The binder covers a patch of strands and a neighbouring helix on a putative nucleic-acid-binding protein from Thermoanaerobacteraceae, implicated in transcription termination. Methionines lie among arginines and lysines here, making the surface partly greasy and largely positive.

Target sequence: MKTKKVPMRMCLGCQQMKPKKELIRIVRRAKDSGVQVDLTGKVAGRGCYICRNVDCFEKAVKLKRIEKALEIPISEEIYQQLKREVQDEE

Starting binder, a nanobody: QVQLQESGGGLVQAGGSLRLSCAASAALSDDIVVGWYRQAPGKERAAAAAAGGGSPGTAADSVKGRFTISRDNAKNTVYLQMNSLKPEDTAVYYCAAADIRNSDKAYWGQGTQVTVSS

Co-folded model of the target and the binder:
């Protein structure tokens, strides 16, 4: 009997495929193009992912990979929220 | 969309070597990241090696020093060179790709079996 496959996505920091549940999703909402951190995984829109650690967050920010993935500028407020979320995994 | 096809798997004796190939159906731009993953029976799928677009490959810790990833963009192919194989390397090996610009999606090959006998 086959086990369920775990959905996997690439972290924008380390660029490794990880189980989706281990990642934080950032989404550009389909309805209004607003950007938010998506803690549910259910917000409709274009998403991207980072590991829940500071090193992956800082690499993704330094290389502007979140802006590249979502094709929209990312506000400082979103970056600060995301930084707080990865630090809460301590 | 990118289709991936692995090849080069098979039966090999411990201490031996094997090279896997992952052929992509489309050009591998610098934004396309390709990596190798493996899944042993009863285990979760785990990284064997990863290479970012244009970046040197990175081996997973458990296979560090034995596996080397390389990428030939002219042939749209990524390779996994596996040396000093051990029975615990027995698994189905998958290549996977994701585009930084469309990271909500991931593309997986169908897998190739590698069996290492003692």
């Amino acid at each position: 009997m086959k086990t369920k496959k775990v959905p996997m996505r690439m972290c924008l920091g380390c660029q490794q495929m990880k189980p989706k549940k281990e990642l934080i999703r950032i989404v550009r909402r389909a309805k209004d193009s607003g950007v938010q951190v998506d803690l549910t995984g259910k917000v409709a829109g274009r998403g991207c992912y980072i590991c829940r650690n500071v090193d992956c967050f800082e690499k993704a920010v330094k290389l502007k990979r979140i802006e590249k993935a979502l094709e929209i500028p990312i506000s400082e407020e979103i970056y600060q929220q995301l930084k707080r979320e990865v630090q809460d995994e301590e | 969309q990118v289709q991936l096809q692995e090849s080069g798997g098979g039966l090999v004796q411990a201490g031996g070597s094997l090279r896997l190939s992952c052929a992509a159906s489309a050009a591998l731009s610098d934004d396309i990241v390709v990596g190798w993953y493996r899944q042993a029976p009863g285990k979760e799928r785990a990284a064997a090696a990863a290479a970012g677009g244009g970046s040197p490959g990175t081996a997973a810790d458990s296979v560090k020093g034995r596996f080397t990833i390389s990428r030939d963009n002219a042939k749209n192919t990524v390779y996994l060179q596996m040396n000093s194989l051990k029975p615990e390397d027995t698994a189905v090996y998958y290549c996977a790709a994701a585009d930084i610009r469309n990271s909500d999606k991931a593309y997986w090959g169908q897998g190739t079996q590698v069996t290492v006998s003692s």

Numbering runs sequentially along each chain, without an antibody scheme. The target's strands present Met8, Arg9, Met10, Met17, Arg25 and Tyr49, and its helix presents Arg65, Lys68 and Ala69. All structures and outcomes here are a model's predictions, plausible but unchecked by experiment. Each binder mutant is made from, and compared with, the best design so far, and its mutations carry forward only where stated.

What would you expect if Asp31Phe/Val33Thr/Ala98Phe were applied to the binder?

Expect much weaker binding, probably. Beforehand, Asp31 forms a salt bridge with target Lys68, while Val33 and Ala98 rest against target Met10. The mutant cannot be placed reliably on the target, so its contacts offer no explanation.

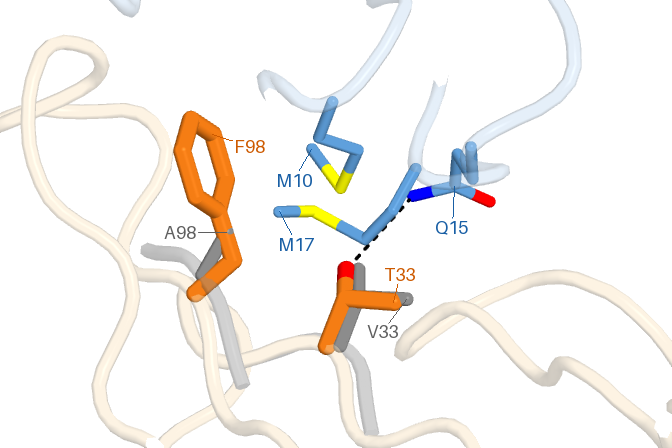
Val33Thr and Ala98Phe near target Met10, Gln15 and Met17, with old side chains gray, new ones orange and target residues blue. The close-ups each come from a single predicted structure, whose polar contacts are dashed; a bond that most other predictions lack is treated as absent in the text.

Is Ala106Pro a gain or a loss for binding?

A predicted gain, and it carries forward. In CDR3, alanine touches target Met17, whereas proline also reaches target Arg9. Its compact ring may fill the space better and steady the loop, although binder Arg101 loses a backbone hydrogen bond to target Arg46.

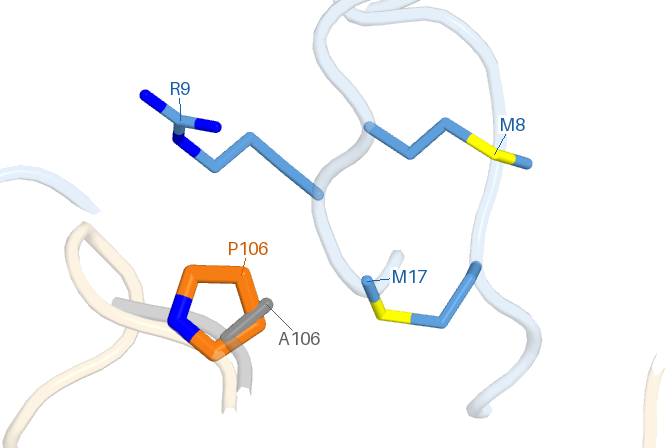
Ala106Pro with target Met8, Arg9 and Met17.

Would Ile100Asp/Ser103Lys disrupt binding?

Yes, severely, the model predicts. These CDR3 residues previously lie against the target, Ile100 at Lys68 and Ala69, and Ser103 at Cys48. No trustworthy arrangement emerges for the mutant, though burying new charges could be costly.

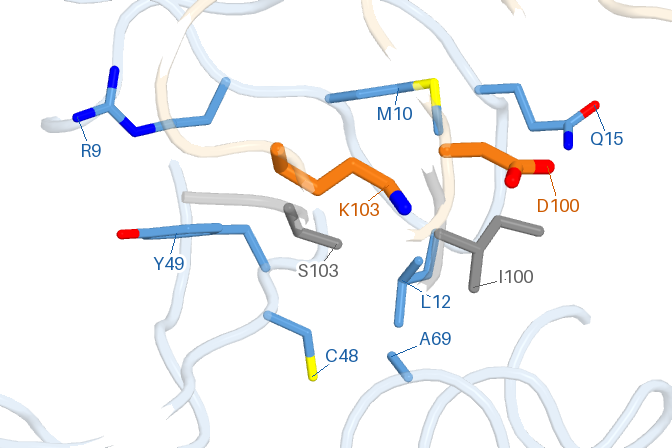
Ile100Asp/Ser103Lys with target Met10, Leu12, Cys48 and Ala69.

If the binder carried Asp31Ser/Gly52Asp/Ser103Lys, would it hold the target more firmly?

No, it is predicted to hold far less firmly. Ser31 gives up the salt bridge to target Lys68, while Asp52 in CDR2 settles against target Gln15. Lys103 reaches more of the surface but brings its positive charge near target Arg46. Repulsion and the lost bridge may both contribute.

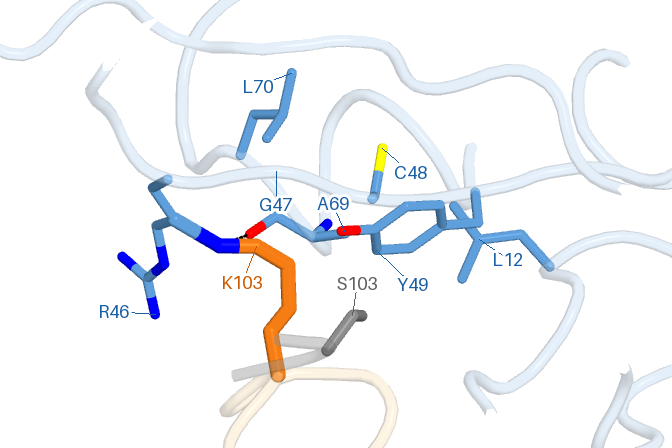
Ser103Lys with target Arg46, Gly47, Cys48 and Ala69.

What's Asp104Asn likely to do to binding?

It is expected to diminish it. This CDR3 aspartate forms a salt bridge with target Arg25 and hydrogen bonds with target Tyr49 and the Gly47 backbone. Asparagine keeps only the bond from its own backbone to target Arg9. The side chains are similar in size, so the negative charge probably matters.

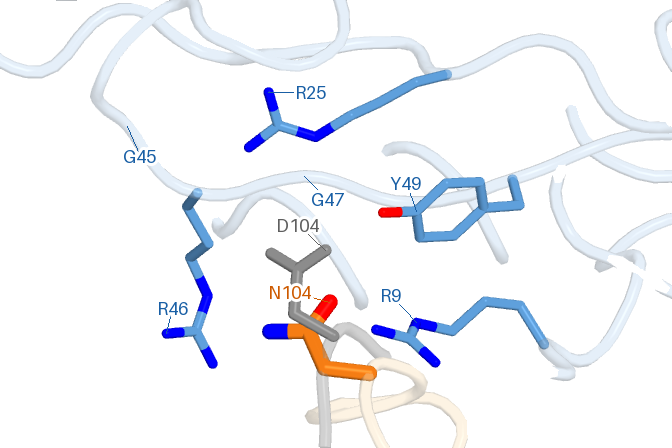
Asp104Asn with target Arg9, Arg25, Gly47 and Tyr49.

What would you expect from Arg101His/Ser103Met?

Expect stronger binding, probably, and both mutations carry forward. His101 trades arginine's salt bridge with target Glu71 for a hydrogen bond and removes a positive charge beside target Lys68. Where serine touches only target Cys48, Met103 also reaches target Met10 and Leu12, a nonpolar group suited to its greasy chain. Binder Ile100 gains contact with target Leu12 and Arg65. This mutant alone cannot apportion the credit.

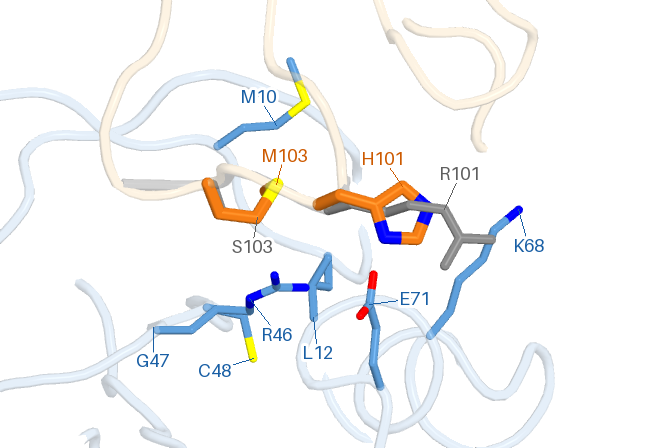
Arg101His/Ser103Met with target Met10, Leu12, Cys48, Lys68 and Glu71.

Would you call Ile32Leu/Val33Pro/Gly53Ala a gain or a loss?

A gain in predicted binding, and all three carry forward. Pro33 touches target Met10 and Gln15 just as valine does, and neither Leu32 nor Ala53 makes a lasting contact. Elsewhere, binder Arg45 meets target Met8, and binder Thr58 hydrogen-bonds to target Gln16. The local contacts explain little; a change in loop shape is possible.

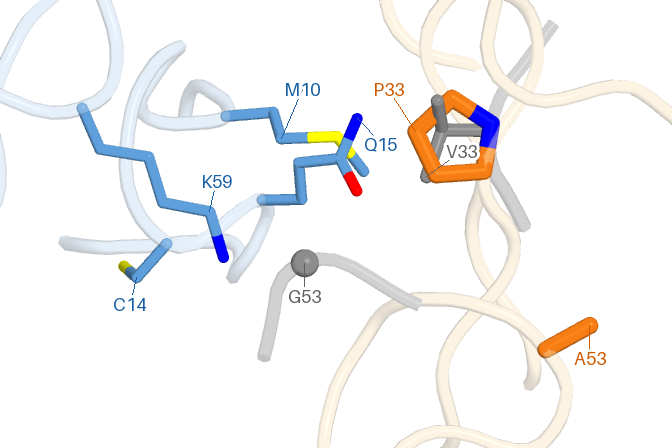
Val33Pro and Gly53Ala with target Met10, Cys14 and Gln15.

Would Asp31Gln/His101Tyr/Asp104Arg disrupt binding?

Yes, modelled binding falls sharply. Gln31 loses the bridge to target Lys68, and Tyr101 leaves target Glu71 to lie along the helix. Arg104 abandons the aspartate's polar network and merely grazes target Gly45, plausibly because a positive side chain is unwelcome near target Arg25.

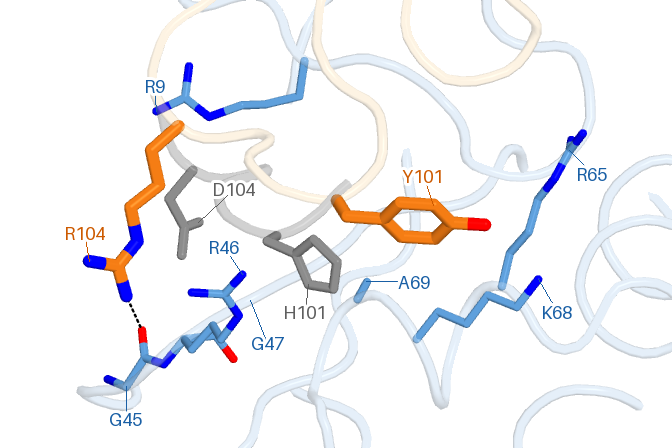
His101Tyr and Asp104Arg with target Gly45, Arg46, Arg65 and Lys68.

With His101Arg/Asp104Tyr, would the binder hold on more firmly?

No, far less firmly, by prediction. Arg101 forms a salt bridge with target Glu71, but Tyr104 only leans on target Arg46, losing the bonds to target Arg9, Arg25, Gly47 and Tyr49. A bulky neutral ring seems a poor substitute for a small acid.

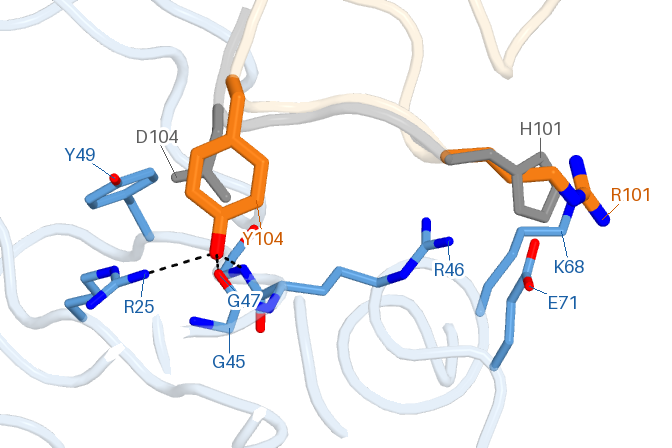
His101Arg/Asp104Tyr with target Arg25, Arg46, Tyr49 and Glu71.

What's Pro106His likely to do to binding?

It is predicted to diminish it greatly. Histidine still touches target Arg9 and Met17 and adds a hydrogen bond to the target's Met8 backbone. Meanwhile, binder Arg45 parts from Met8, and binder His101 sits less closely against target Glu71. These modest changes hardly explain the drop; proline's shape or rigidity may be what is missed.

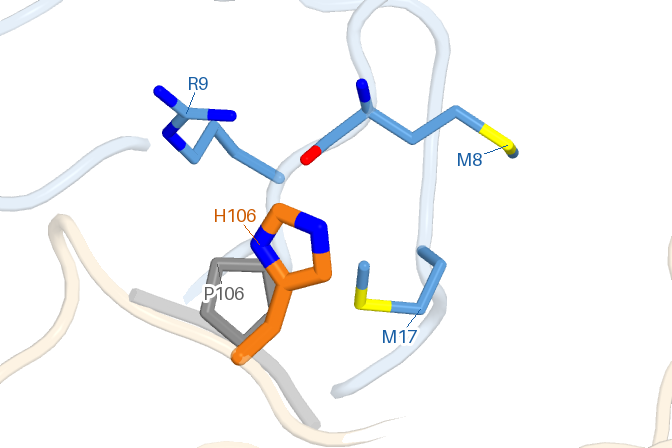
Pro106His with target Met8, Arg9 and Met17.

What would you expect if Pro33Val/Pro106Trp were applied?

Expect much weaker binding. Pro33 normally meets target Met10 and Gln15, and Pro106 target Arg9 and Met17, but the model finds no dependable placement for this mutant. Earlier designs accommodate Val33, which makes tryptophan's bulk a suspect, though an unproven one.

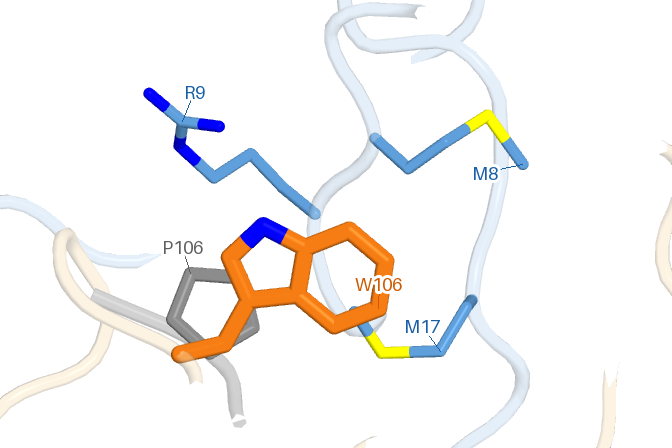
Pro106Trp with target Met8, Arg9 and Met17.

In your view, is Asp31Thr/Pro33Tyr/Gly52Pro a gain or a loss?

A predicted loss. Tyr33 preserves the contacts with target Met10 and Gln15, and Pro52 also reaches Gln15. However, Thr31 loses the salt bridge to target Lys68, and binder Thr58 its bond to target Gln16. The added packing apparently fails to compensate.

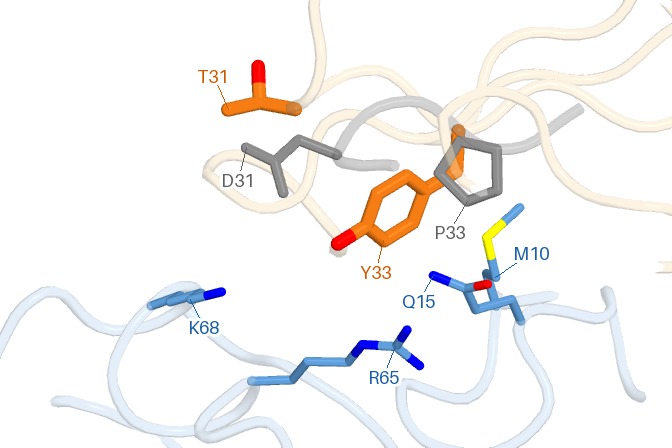
Asp31Thr and Pro33Tyr with target Met10, Gln15 and Lys68.

Would His101Arg disrupt binding?

No, computed binding looks about the same, and His101 stays. Arginine replaces the hydrogen bond to target Glu71 with a salt bridge but puts positive charge beside target Lys68, effects that may cancel. This points to Ser103Met as the source of the earlier paired gain, and to Asp104Tyr as the source of the paired loss.

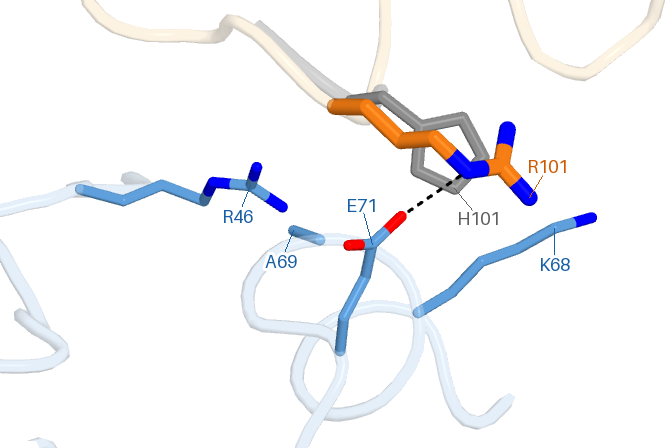
His101Arg with target Lys68 and Glu71.

If it carried Asp31Glu/Ala51Lys/Asp104Leu, would the binder grip more firmly?

No, the predicted grip is far weaker, and the binder shifts on the target. Glu31 keeps the charge yet loses the bridge to target Lys68, and Lys51 finds no stable partner. Leu104 touches target Arg9 and Tyr49, but its hydrocarbon side chain cannot reproduce aspartate's polar bonds.

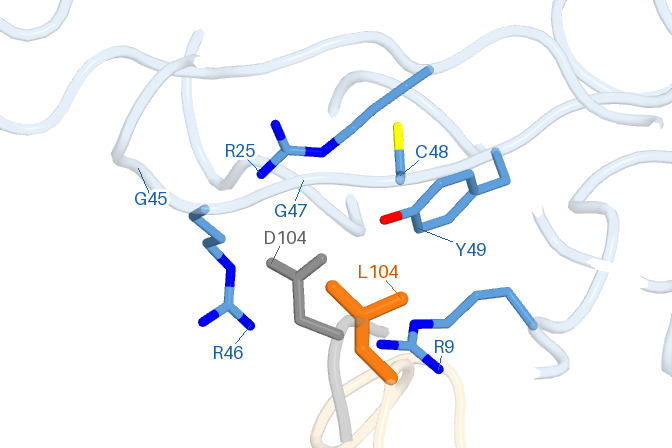
Asp104Leu with target Arg9, Arg25 and Tyr49.

What's Ser55Gly likely to do to binding?

Next to nothing, the model predicts, and Ser55 stays. Neither residue at this CDR2 position engages the target consistently. Binder Thr58 loses its hydrogen bond to target Gln16, suggesting that this bond contributes little.

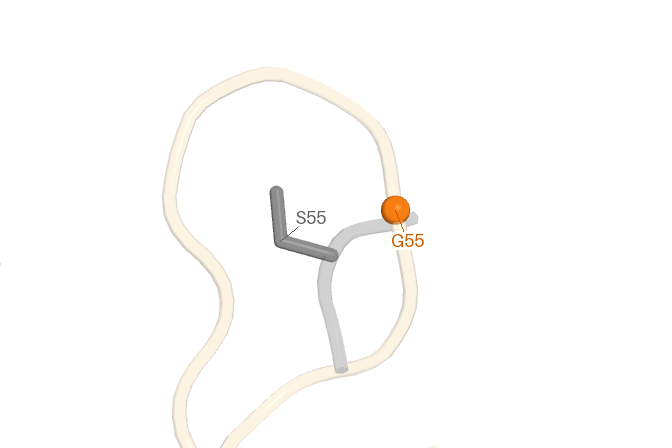
Ser55Gly, with no target residue near enough to draw.

What would you expect from Ala98Tyr?

Expect much weaker binding, likely. Alanine at the base of CDR3 touches target Met10, and tyrosine extends to target Arg9 and Met17 as well. Yet binder Asp104 no longer nestles against target Gly47. The added contacts do not explain the loss, but the large ring may crowd the interface.

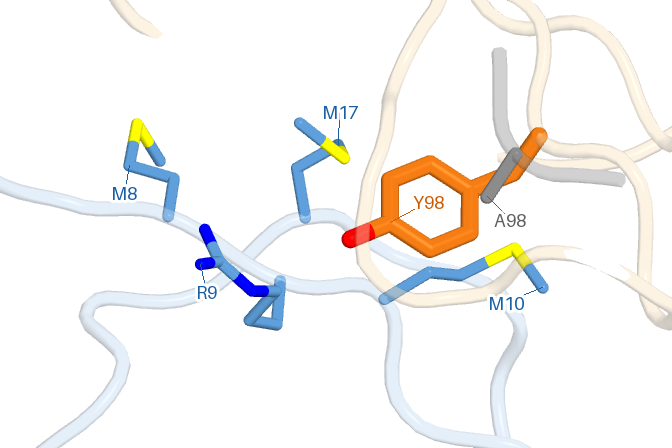
Ala98Tyr with target Arg9, Met10 and Met17.

Is Ile100Leu a gain or a loss for binding?

A loss, as modelled. Isoleucine fits against target Leu12, Arg65, Lys68 and Ala69, whereas leucine retains only Lys68 and Ala69. Both are nonpolar and equal in size, so the position of the branch probably matters.

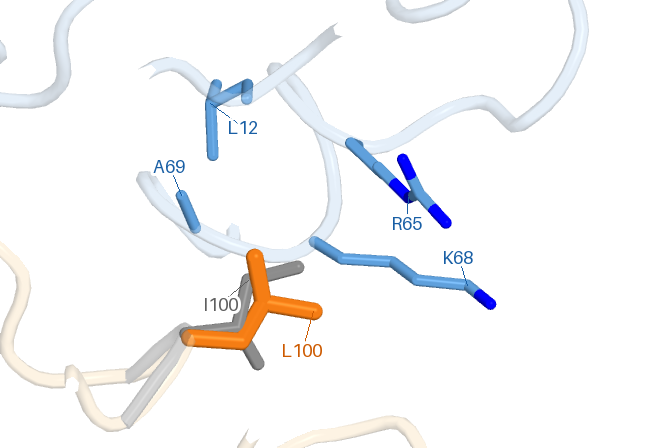
Ile100Leu with target Leu12, Arg65, Lys68 and Ala69.

Would Asp31Phe/Pro33Val/Ala50Asp disrupt binding?

Yes, it is predicted to weaken it. Phe31 forfeits the salt bridge to target Lys68. Val33 keeps proline's contacts, and Asp50, like alanine, only brushes target Gln16. Binder His101 also loses its backbone bond to target Arg46. No single mutation can be blamed.

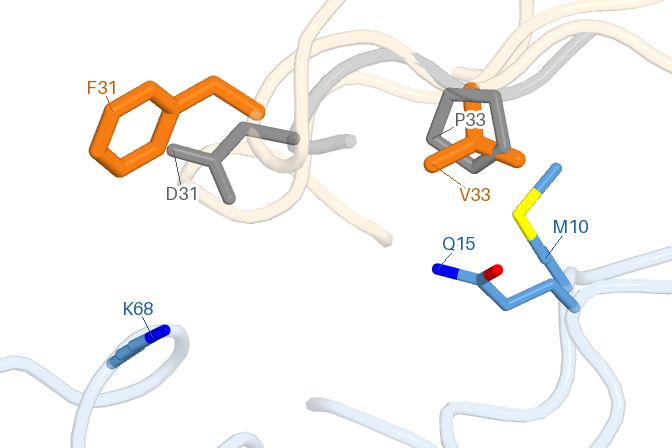
Asp31Phe and Pro33Val with target Met10, Gln15 and Lys68.

With Gly52Ile/Ile100Asp/Pro106Asn, would the binder hold the target more firmly?

No, it is expected to hold far less firmly. Ile52 scarcely reaches target Gln15, and Asp100 loses all of isoleucine's packing against target Leu12 and the helix. Asn106 keeps target Met17 and bonds to the Met8 backbone but lets go of Arg9. Lost packing along CDR3 is a plausible cause.

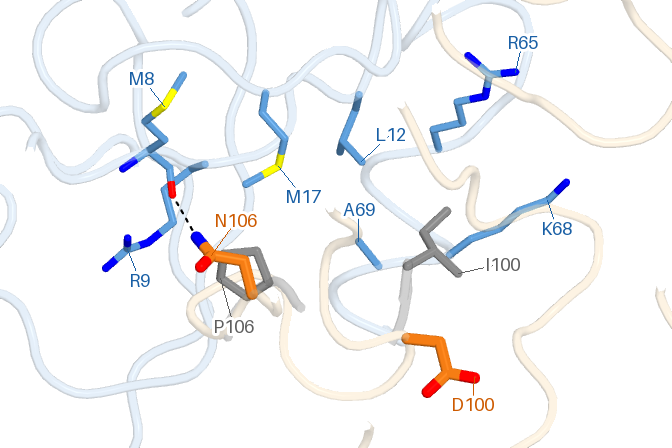
Ile100Asp and Pro106Asn with target Met8, Arg9, Leu12, Met17 and Lys68.

Which design comes out best overall?

The one carrying Ile32Leu/Val33Pro/Gly53Ala/Arg101His/Ser103Met/Ala106Pro. It is predicted to bind far better than the starting nanobody, with a confidently modelled interface.

Its sequence: QVQLQESGGGLVQAGGSLRLSCAASAALSDDLPVGWYRQAPGKERAAAAAAGAGSPGTAADSVKGRFTISRDNAKNTVYLQMNSLKPEDTAVYYCAAADIHNMDKPYWGQGTQVTVSS

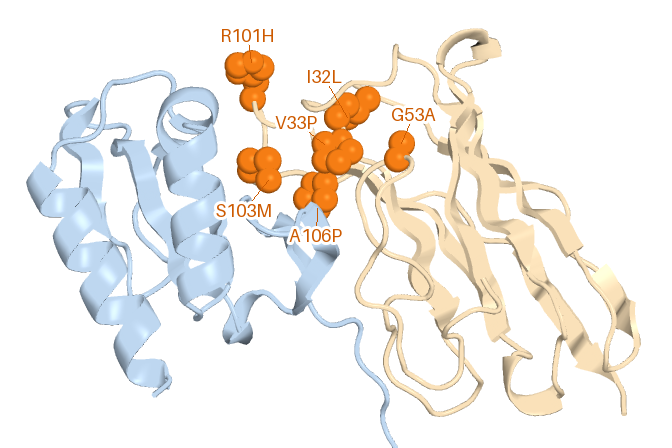
The whole final complex, with the target pale blue, the binder pale orange and side chains that differ from the start as orange spheres.

What does this target want from a binder?

The predictions favor an interface carried mainly by CDR3. They call for aspartate at 104, facing target Arg25, Gly47 and Tyr49, and for well-fitted nonpolar side chains nearby: isoleucine at 100 against the helix, methionine at 103 against target Met10, Leu12 and Cys48, proline at 106 against target Arg9 and Met17, and a small alanine at 98. Either histidine or arginine at 101 can partner target Glu71.

Outside CDR3, they favor keeping binder Asp31 beside target Lys68 and binder Pro33 against target Met10, though neither position is changed alone. The binder's framework residues Tyr37 and Trp108 also cover target Met17, but are never varied.

The predictions argue against removing the charge at 104, adding bulky rings at 98 or 106 and, less certainly, placing charges at 100 or 103. On this surface, extra contacts seem to help only when the side chain's shape and charge also fit.